Target: the RNA-binding protein KhpA from Bacillales. MKQLIETIVKPLVDFPDDVLVDVIEEDHRVTYKLSVNKIDMGKVIGKQGRVAKAIRTVVYAAGSSQQKKIFLEISE
Starting antibody, VH then VL, each chain numbered sequentially: VH: EVQLVQSGGGLVKPGGSLRLSCAASGILSKYDGNSWVRQAPGKGLEWVSVIDFRGSTDYADSVKGRFTISRDNSKNTLYLQMNSLRAEDTAVYYCARLVLYGLEYYGMEYWGQGTLVTVSS VL: DIQMTQSPSSLSASVGDRVTITCRASQSIRKDLNWYQQKPGKAPKLLIYAADNLQSGVPSRFSGSGSETEFTLTISSLHPDDFATYYCQQDWDTDAYTFGQGTKVEIK

The predicted pose of the binder on its target:
Amino acid sequence: MKQLIETIVKPLVDFPDDVLVDVIEEDHRVTYKLSVNKIDMGKVIGKQGRVAKAIRTVVYAAGSSQQKKIFLEISE
Amino acid sequence: EVQLVQSGGGLVKPGGSLRLSCAASGILSKYDGNSWVRQAPGKGLEWVSVIDFRGSTDYADSVKGRFTISRDNSKNTLYLQMNSLRAEDTAVYYCARLVLYGLEYYGMEYWGQGTLVTVSS
Amino acid sequence: DIQMTQSPSSLSASVGDRVTITCRASQSIRKDLNWYQQKPGKAPKLLIYAADNLQSGVPSRFSGSGSETEFTLTISSLHPDDFATYYCQQDWDTDAYTFGQGTKVEIK
Repeated sequence: MKQLIETIVKPLVDFPDDVLVDVIEEDHRVTYKLSVNKIDMGKVIGKQGRVAKAIRTVVYAAGSSQQKKIFLEISE
Repeated sequence: EVQLVQSGGGLVKPGGSLRLSCAASGILSKYDGNSWVRQAPGKGLEWVSVIDFRGSTDYADSVKGRFTISRDNSKNTLYLQMNSLRAEDTAVYYCARLVLYGLEYYGMEYWGQGTLVTVSS
Repeated sequence: DIQMTQSPSSLSASVGDRVTITCRASQSIRKDLNWYQQKPGKAPKLLIYAADNLQSGVPSRFSGSGSETEFTLTISSLHPDDFATYYCQQDWDTDAYTFGQGTKVEIK
């Protein structure tokens, strides 16, 4: 999952080396924290959040077999 | 907490113009989106327009070419410029804020108090 | 635009009743549906986001369910404060944030 998120996001941004995904695993929840360069926030969110929605859709589809709820966050 | 305080509104004749304002205060994120939603007397909610943090805009078909959404980030204020007003534009106009939570926007979390616009001869 | 159709348009209920409101989308919107409560003369208030997530500060008697094209708002035991109009709204199509026509919940 971490590698999938990196593979999706790195081509979208100007500073792919700043893309970092941290995993926080809890009893009933897994949170993937995506960090990107400040300049790249607009590219990852996209117009009206469309890019971010597409990323979430792919991530949730890929993780649909997991028992834990997947939560995806972004920060700069 | 975020507060949205609206101003503007009033009575205007068909074909006239009016500008609505919505001032935001509190803990604000630069990634938030902003929207206008209207409600004609006795009717339901109708989305009017949105502007995202990038400055990109979208409009309902019923107002395209007549209404312009804009904002002034230095004043944390959202605007709706309404031109070529028609009787069917008579409504209470609400501003609303779409907060980025996690990776996406989850509904319209904060709302202004509403401003009445009456378009009548 | 994605059309959102609520049912019923209005209902009468007593304090303590279980109330169910349905919202249908003209196409799949996955789980990108929100519910709002509006009282006369007041701005709408967000109750439920992403179909089934309770907004902070909203009483646990409110719940949401559904996906794709059919969604339900449930009030498990109606309180006097719950007499209001309820709206569904989709945010799957970010070009147009369409609302349902509303459901008025009145005291019987």

The structures and binding outcomes below all come from computation; none has been measured.

### VH R54M

R54 lies in CDR-H2 of VH, where it packs on the target's G42 and G46. The mutation swaps its long, charged side chain for methionine. Is the R54M mutant predicted to bind the target worse than the parent, the starting antibody?

Result: No, better is the prediction, and R54M joins the parent. M54 still packs on G42 and G46. VH G102 gains a backbone-to-backbone H-bond with I74, while VH D58 loses its salt bridge with K47. A likely reason is that R54 brings positive charge close to the target's K47, and methionine keeps the packing without that charge.

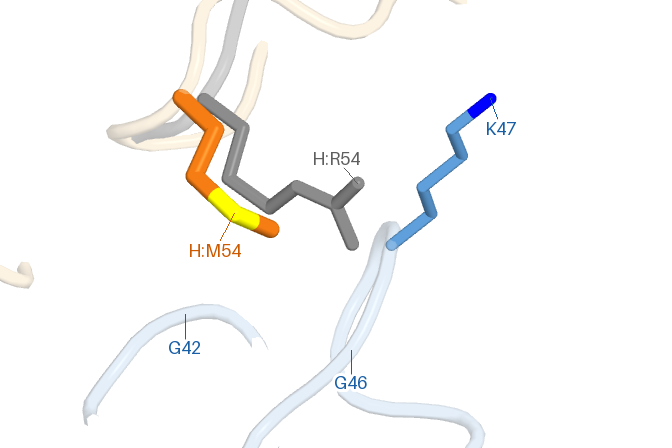
Close-up of VH R54M, with the old side chain gray, the new one orange and the target's G42, G46 and K47 blue. These views use one predicted model apiece and draw its polar contacts as dashes; the discussion ignores those that don't recur across predictions.

### VH V50S with VL D91E

V50, in CDR-H2, makes only marginal contact with the target's Q48. D91, in CDR-L3, forms an H-bond to K53 through its backbone. This mutant carries both mutations. Rate V50S plus D91E for predicted binding: helps, hurts, or neutral?

Result: Hurts, by a large predicted margin, so the parent stays. S50 touches Q48 as lightly as before, and E91 keeps the backbone H-bond. VH D58 gains an H-bond to Q48, but VH E104 loses a salt bridge with K53. That lost charge pair may contribute, though it hardly seems enough to explain so large a drop, and the two mutations cannot be told apart.

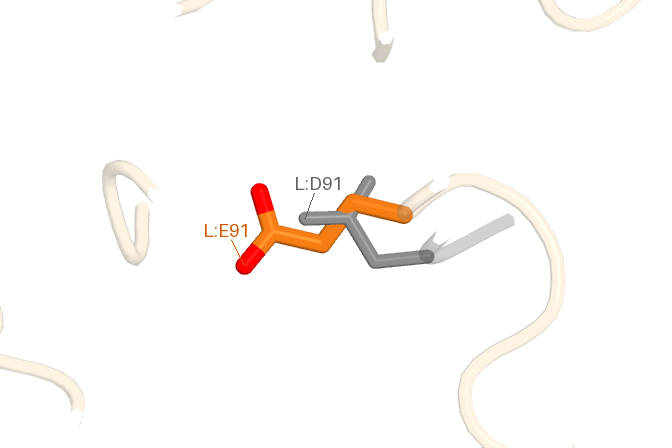
Close-up of VL D91E, with no target residue close enough to be drawn.

### VH S29Y

S29 sits in CDR-H1 and has no lasting contact with the target. The mutation puts a large aromatic ring there. Is the predicted effect of S29Y on affinity positive, negative, or null?

Result: Negative, so the parent is unchanged. Y29 finds no lasting contact either. Nearby, VH Y31 gains packing on I45, but VH G102 loses its backbone-to-backbone H-bond with I74. The contacts explain little; perhaps the bulky ring disturbs the binder's own loops.

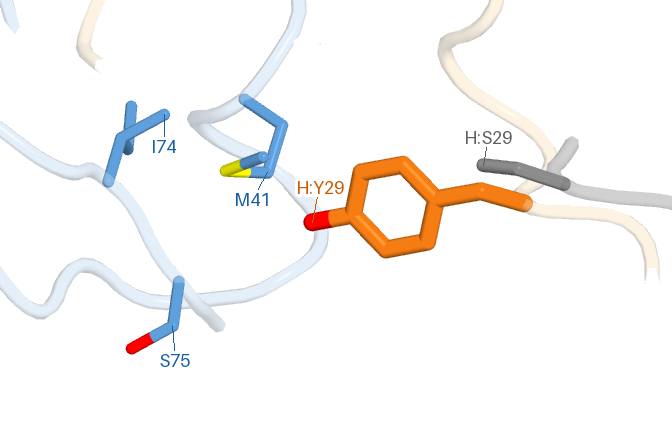
Close-up of VH S29Y, with the target's M41, I74 and S75.

### VL D32Y

D32, in CDR-L1, forms salt bridges with two positively charged target residues, K53 and R56. The mutation replaces the acid with tyrosine. Is the D32Y mutant predicted to be worse at binding the target than the parent?

Result: Yes, it is predicted to be far worse, and D32 stays. Y32 packs on K53 and R56 and forms an H-bond to R56, and VL W92 gains a backbone H-bond to K53. VH E104, however, loses its salt bridge with K53. The likely reason is charge: tyrosine can touch this basic patch but cannot neutralize it.

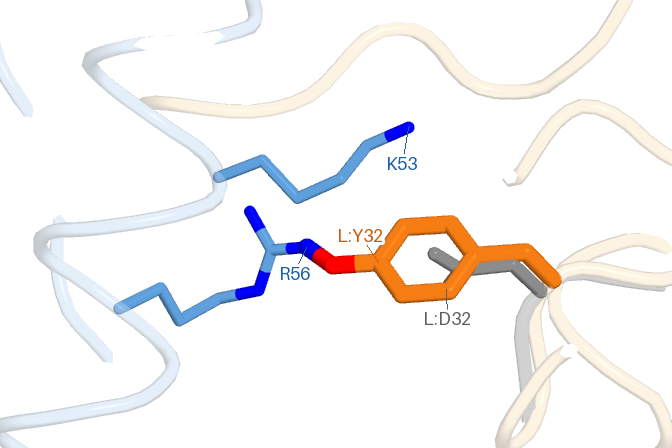
Close-up of VL D32Y, with the target's K53 and R56.

### VH S56Y with VH D58M

Both residues are in CDR-H2. S56 packs on K47 and forms a backbone H-bond to Q48; D58 has a salt bridge with R50. The mutant makes 56 a tyrosine and 58 a methionine. Is it predicted to bind the target worse?

Result: Yes, far worse, so neither mutation is kept. Y56 retains both contacts of S56. M58 packs on Q48, but the salt bridge with R50 is gone. VL N53 gains an H-bond to K69. Losing the acid opposite R50 is a plausible cause, although Y56 may also do harm, and this mutant cannot separate them.

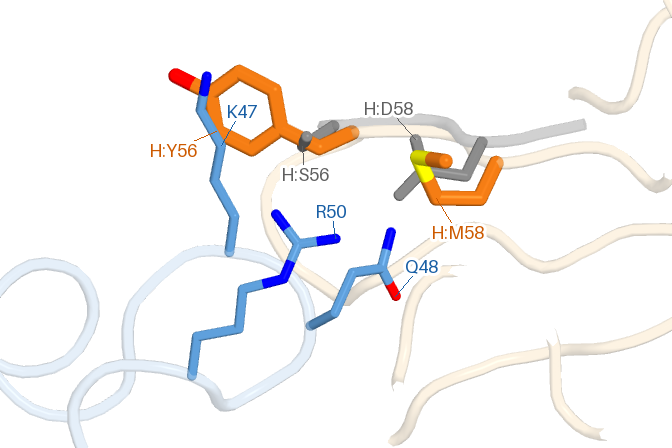
Close-up of VH S56Y and D58M, with the target's K47, Q48 and R50.

### VH E104G

E104, in CDR-H3, forms salt bridges with K53 and R56 and packs on R56. The mutation removes the whole side chain. Rate E104G for predicted binding: helps, hurts, or neutral?

Result: Helps, and G104 enters the parent. The backbone of G104 now forms H-bonds to K53 and R56, and the backbone of VH L103 forms one to R56. VH Y105 packs on R56 instead of G49, and VH Y31 packs on I45. VL T94 loses its H-bond to R50. Glycine's small size probably lets the loop backbone come close enough to replace the lost charge pairs.

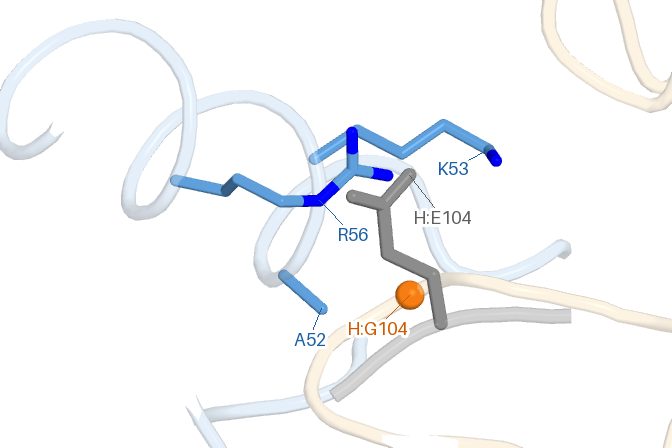
Close-up of VH E104G, with the target's A52, K53 and R56.

### VH G33S with VH Y105F

G33, in CDR-H1, has no lasting target contact. Y105, in CDR-H3, packs on R56 and F71. The mutant adds a small hydroxyl side chain at 33 and removes the ring's hydroxyl at 105. Is the predicted effect of the pair on affinity positive, negative, or null?

Result: Positive, and both mutations are carried forward. S33 still lacks lasting contact, and F105 packs on the same two residues. The contacts don't show where the gain arises. The tyrosine hydroxyl has no H-bond to the target here, so losing it may cost little, but neither mutation can claim the credit.

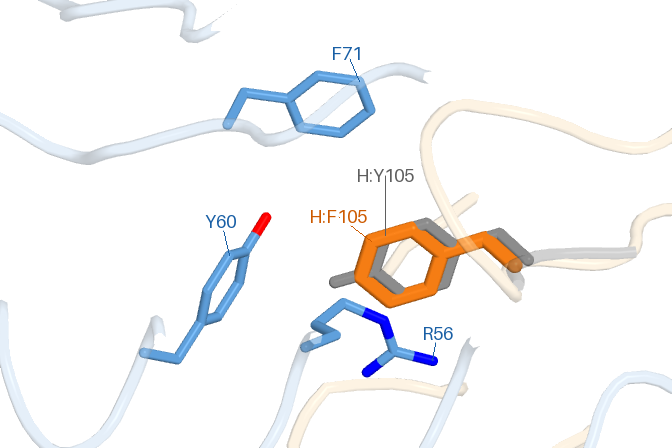
Close-up of VH Y105F, with the target's R56, Y60 and F71.

### VL D52E with VL D95N

D52, in CDR-L2, has a salt bridge with K69; D95, in CDR-L3, has one with R50. The mutant lengthens the first acid and neutralizes the second. Is it predicted to be worse at binding the target than the parent?

Result: No, it is predicted to be about equivalent, and the parent keeps both aspartates. E52 preserves the salt bridge with K69, while N95 exchanges its salt bridge for an H-bond to R50. VH S56 gains an H-bond to Q48. Polar contact survives at both sites, which may explain the tie, though a small gain and a small loss could also be cancelling.

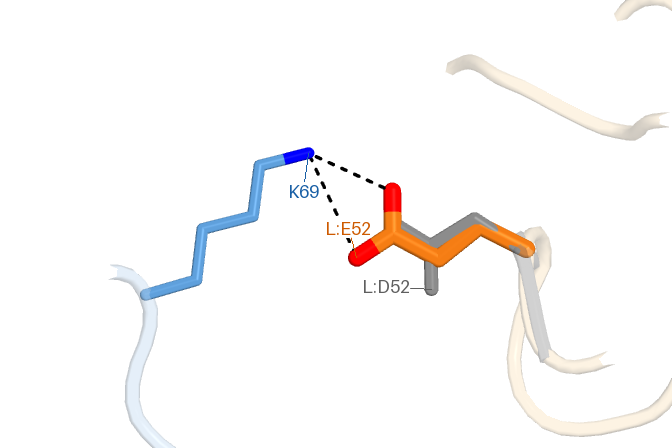
Close-up of VL D52E, with the target's K69.

### VH G104E

G104, now in the parent, forms backbone H-bonds to K53 and R56. This mutation restores glutamate, this time beside F105. Is the G104E mutant predicted to bind the target worse?

Result: Yes, far worse, so G104 stays. E104 forms a salt bridge with R56, and packs on and H-bonds to Y60. The backbone H-bonds of G104 and L103 disappear, and F105 moves from R56 and F71 to G49 and K53. The larger side chain probably displaces the loop, and its one salt bridge does not make up for that.

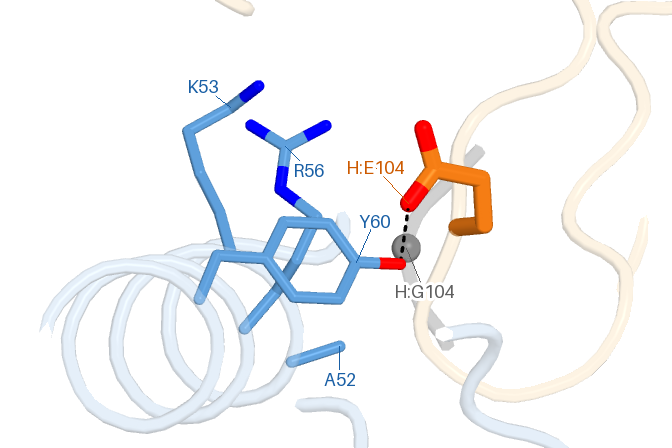
Close-up of VH G104E, with the target's A52, K53, R56 and Y60.

### VH F105L

F105 packs on R56 and F71. The mutation keeps a greasy side chain but removes the aromatic ring. Rate F105L for predicted binding: helps, hurts, or neutral?

Result: Hurts, so F105 stays. L105 packs on the same two residues, while VH Y106 loses its packing on G49. Leucine is smaller and has no flat ring to lay against F71 or the charged R56, which probably weakens the contact.

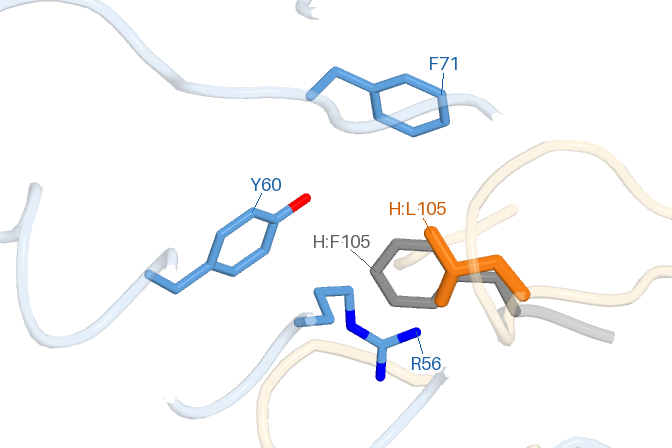
Close-up of VH F105L, with the target's R56, Y60 and F71.

### VH G102V with VL R30S

G102, in CDR-H3, lightly touches the target's F71, L72, E73 and I74. R30, in CDR-L1, grazes T57. The mutant has valine at 102 and serine at 30. Is the predicted effect on affinity positive, negative, or null?

Result: Negative, and the parent stands. V102 grazes only L72 and E73, and S30 grazes R56. VH L103 loses its backbone H-bond to R56, and F105 trades F71 for Y60. Added bulk at 102 may push CDR-H3 out of place, but R30S could share the blame.

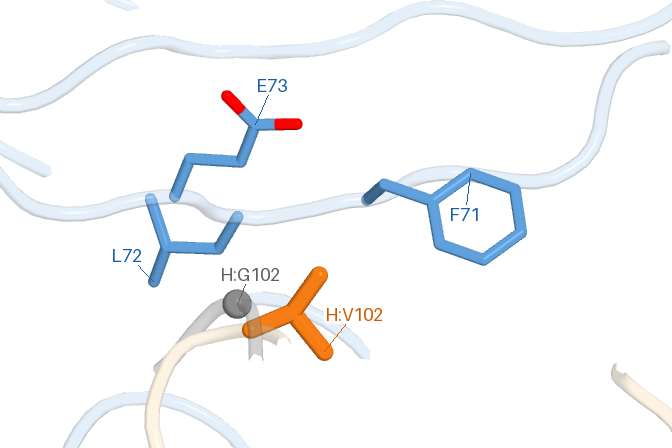
Close-up of VH G102V, with the target's F71, L72 and E73.

### VL D91N

D91 contacts K53 twice, with a backbone H-bond and a side-chain salt bridge. The mutation removes the charge and barely alters the size. Is the D91N mutant predicted to be worse at binding the target than the parent?

Result: Yes, it is predicted to be worse, so D91 stays. N91 keeps the backbone H-bond but has no salt bridge. VL T94 switches its H-bond from the backbone of Q48 to R50. Loss of negative charge beside K53 is the likely reason.

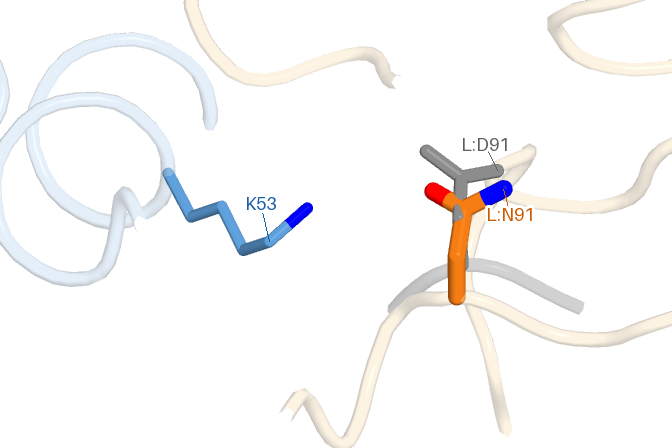
Close-up of VL D91N, with the target's K53.

### VL T94G

T94, in CDR-L3, packs on Q48 and its side chain H-bonds to that residue's backbone. The mutation strips the side chain away. Is the T94G mutant predicted to bind the target worse?

Result: No, about equally, and the parent keeps T94. G94 merely grazes Q48, and VL D91 loses its salt bridge with K53. The contacts suggest a loss that the prediction does not show, so T94's contacts may contribute little.

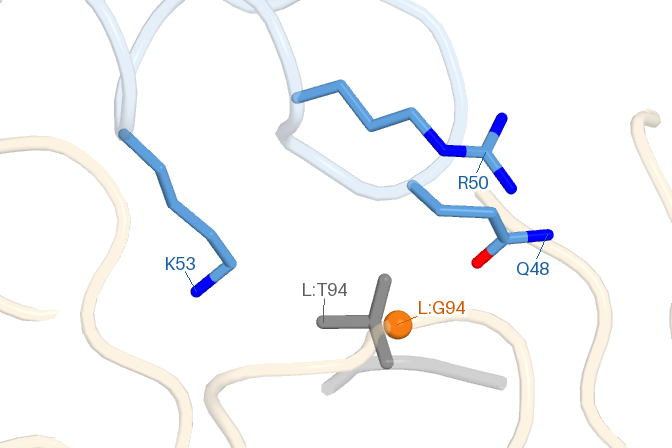
Close-up of VL T94G, with the target's Q48, R50 and K53.

### VH T57I

T57, in CDR-H2, lightly touches Q48. The mutation makes it greasier. Rate T57I for predicted binding: helps, hurts, or neutral?

Result: Neutral, and T57 stays. I57 touches Q48 just as lightly, while VH S56 gains packing and an H-bond there. A side chain with so little contact probably has little influence.

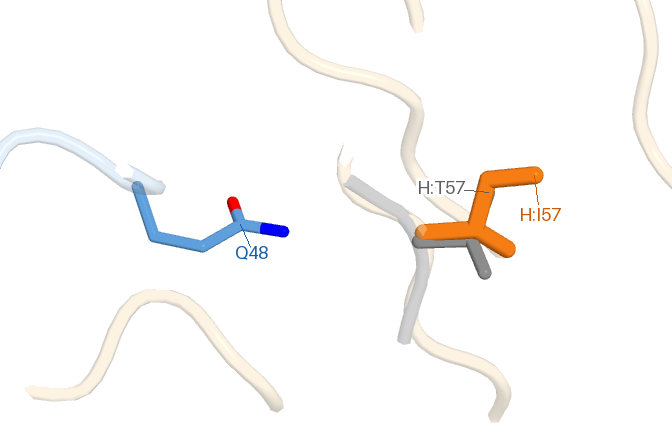
Close-up of VH T57I, with the target's Q48.

### VH G102H

G102 again makes only light contact with F71, L72, E73 and I74. The mutation introduces a large, polar ring. Is the predicted effect of G102H on affinity positive, negative, or null?

Result: Negative, so G102 stays. H102 packs on F71, but F105 loses its own packing there, and L103 loses its backbone H-bond to R56. The new ring probably takes the space F105 uses.

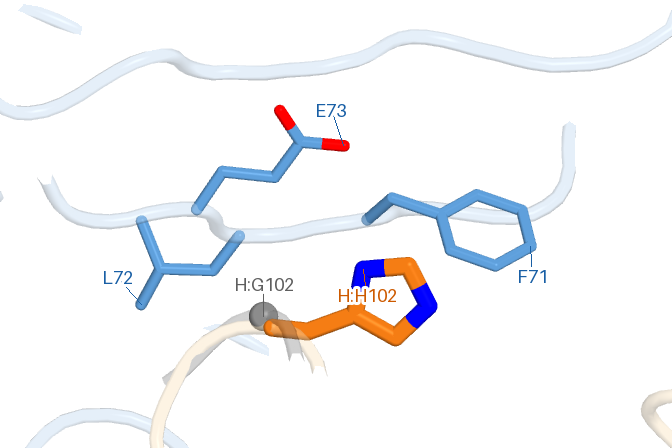
Close-up of VH G102H, with the target's F71, L72 and E73.

### The best design

The best design is the parent after VH Y105F and G33S, carrying R54M, E104G, G33S and Y105F, all in VH. It is predicted to bind far better than the starting antibody.

Final antibody, VH then VL: VH: EVQLVQSGGGLVKPGGSLRLSCAASGILSKYDSNSWVRQAPGKGLEWVSVIDFMGSTDYADSVKGRFTISRDNSKNTLYLQMNSLRAEDTAVYYCARLVLYGLGFYGMEYWGQGTLVTVSS VL: DIQMTQSPSSLSASVGDRVTITCRASQSIRKDLNWYQQKPGKAPKLLIYAADNLQSGVPSRFSGSGSETEFTLTISSLHPDDFATYYCQQDWDTDAYTFGQGTKVEIK

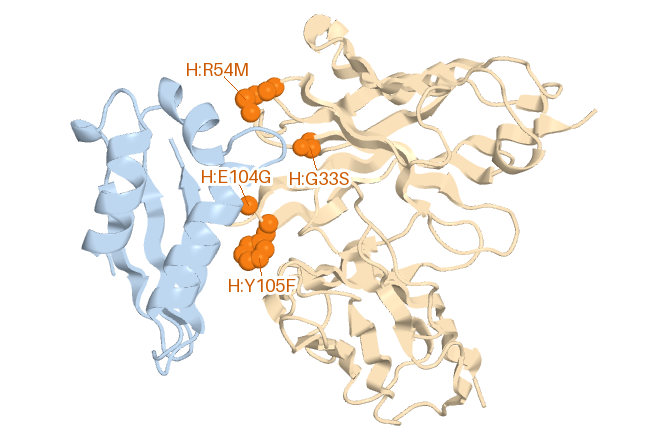
The whole final complex, with the target pale blue, the binder pale orange and the side chains that differ from the start as orange spheres.

### What this target wants

The predictions favor a CDR-H3 that fits closely against K53, R56 and F71. They favor glycine at VH 104, where glutamate scores worse in both backgrounds, and an aromatic at VH 105, where leucine is worse. Glycine also looks best at VH 102: histidine is worse, and so is valine, though that came with a second mutation. L103 packs on A52, I55, L72 and I74, but no mutation tests it.

Around this core the target is basic, and the predictions favor acids facing it: VL D32 near K53 and R56, VL D91 near K53, and probably VH D58 near R50. VL 95 seems more forgiving, since asparagine is tolerated alongside D52E. In CDR-H2, uncharged methionine at VH 54 is favored over arginine near K47. VL T94 and VH T57 appear to matter little.

What to avoid, then, is bulk at VH 102 and 104, added positive charge near K47, and the loss of acids that face lysine or arginine.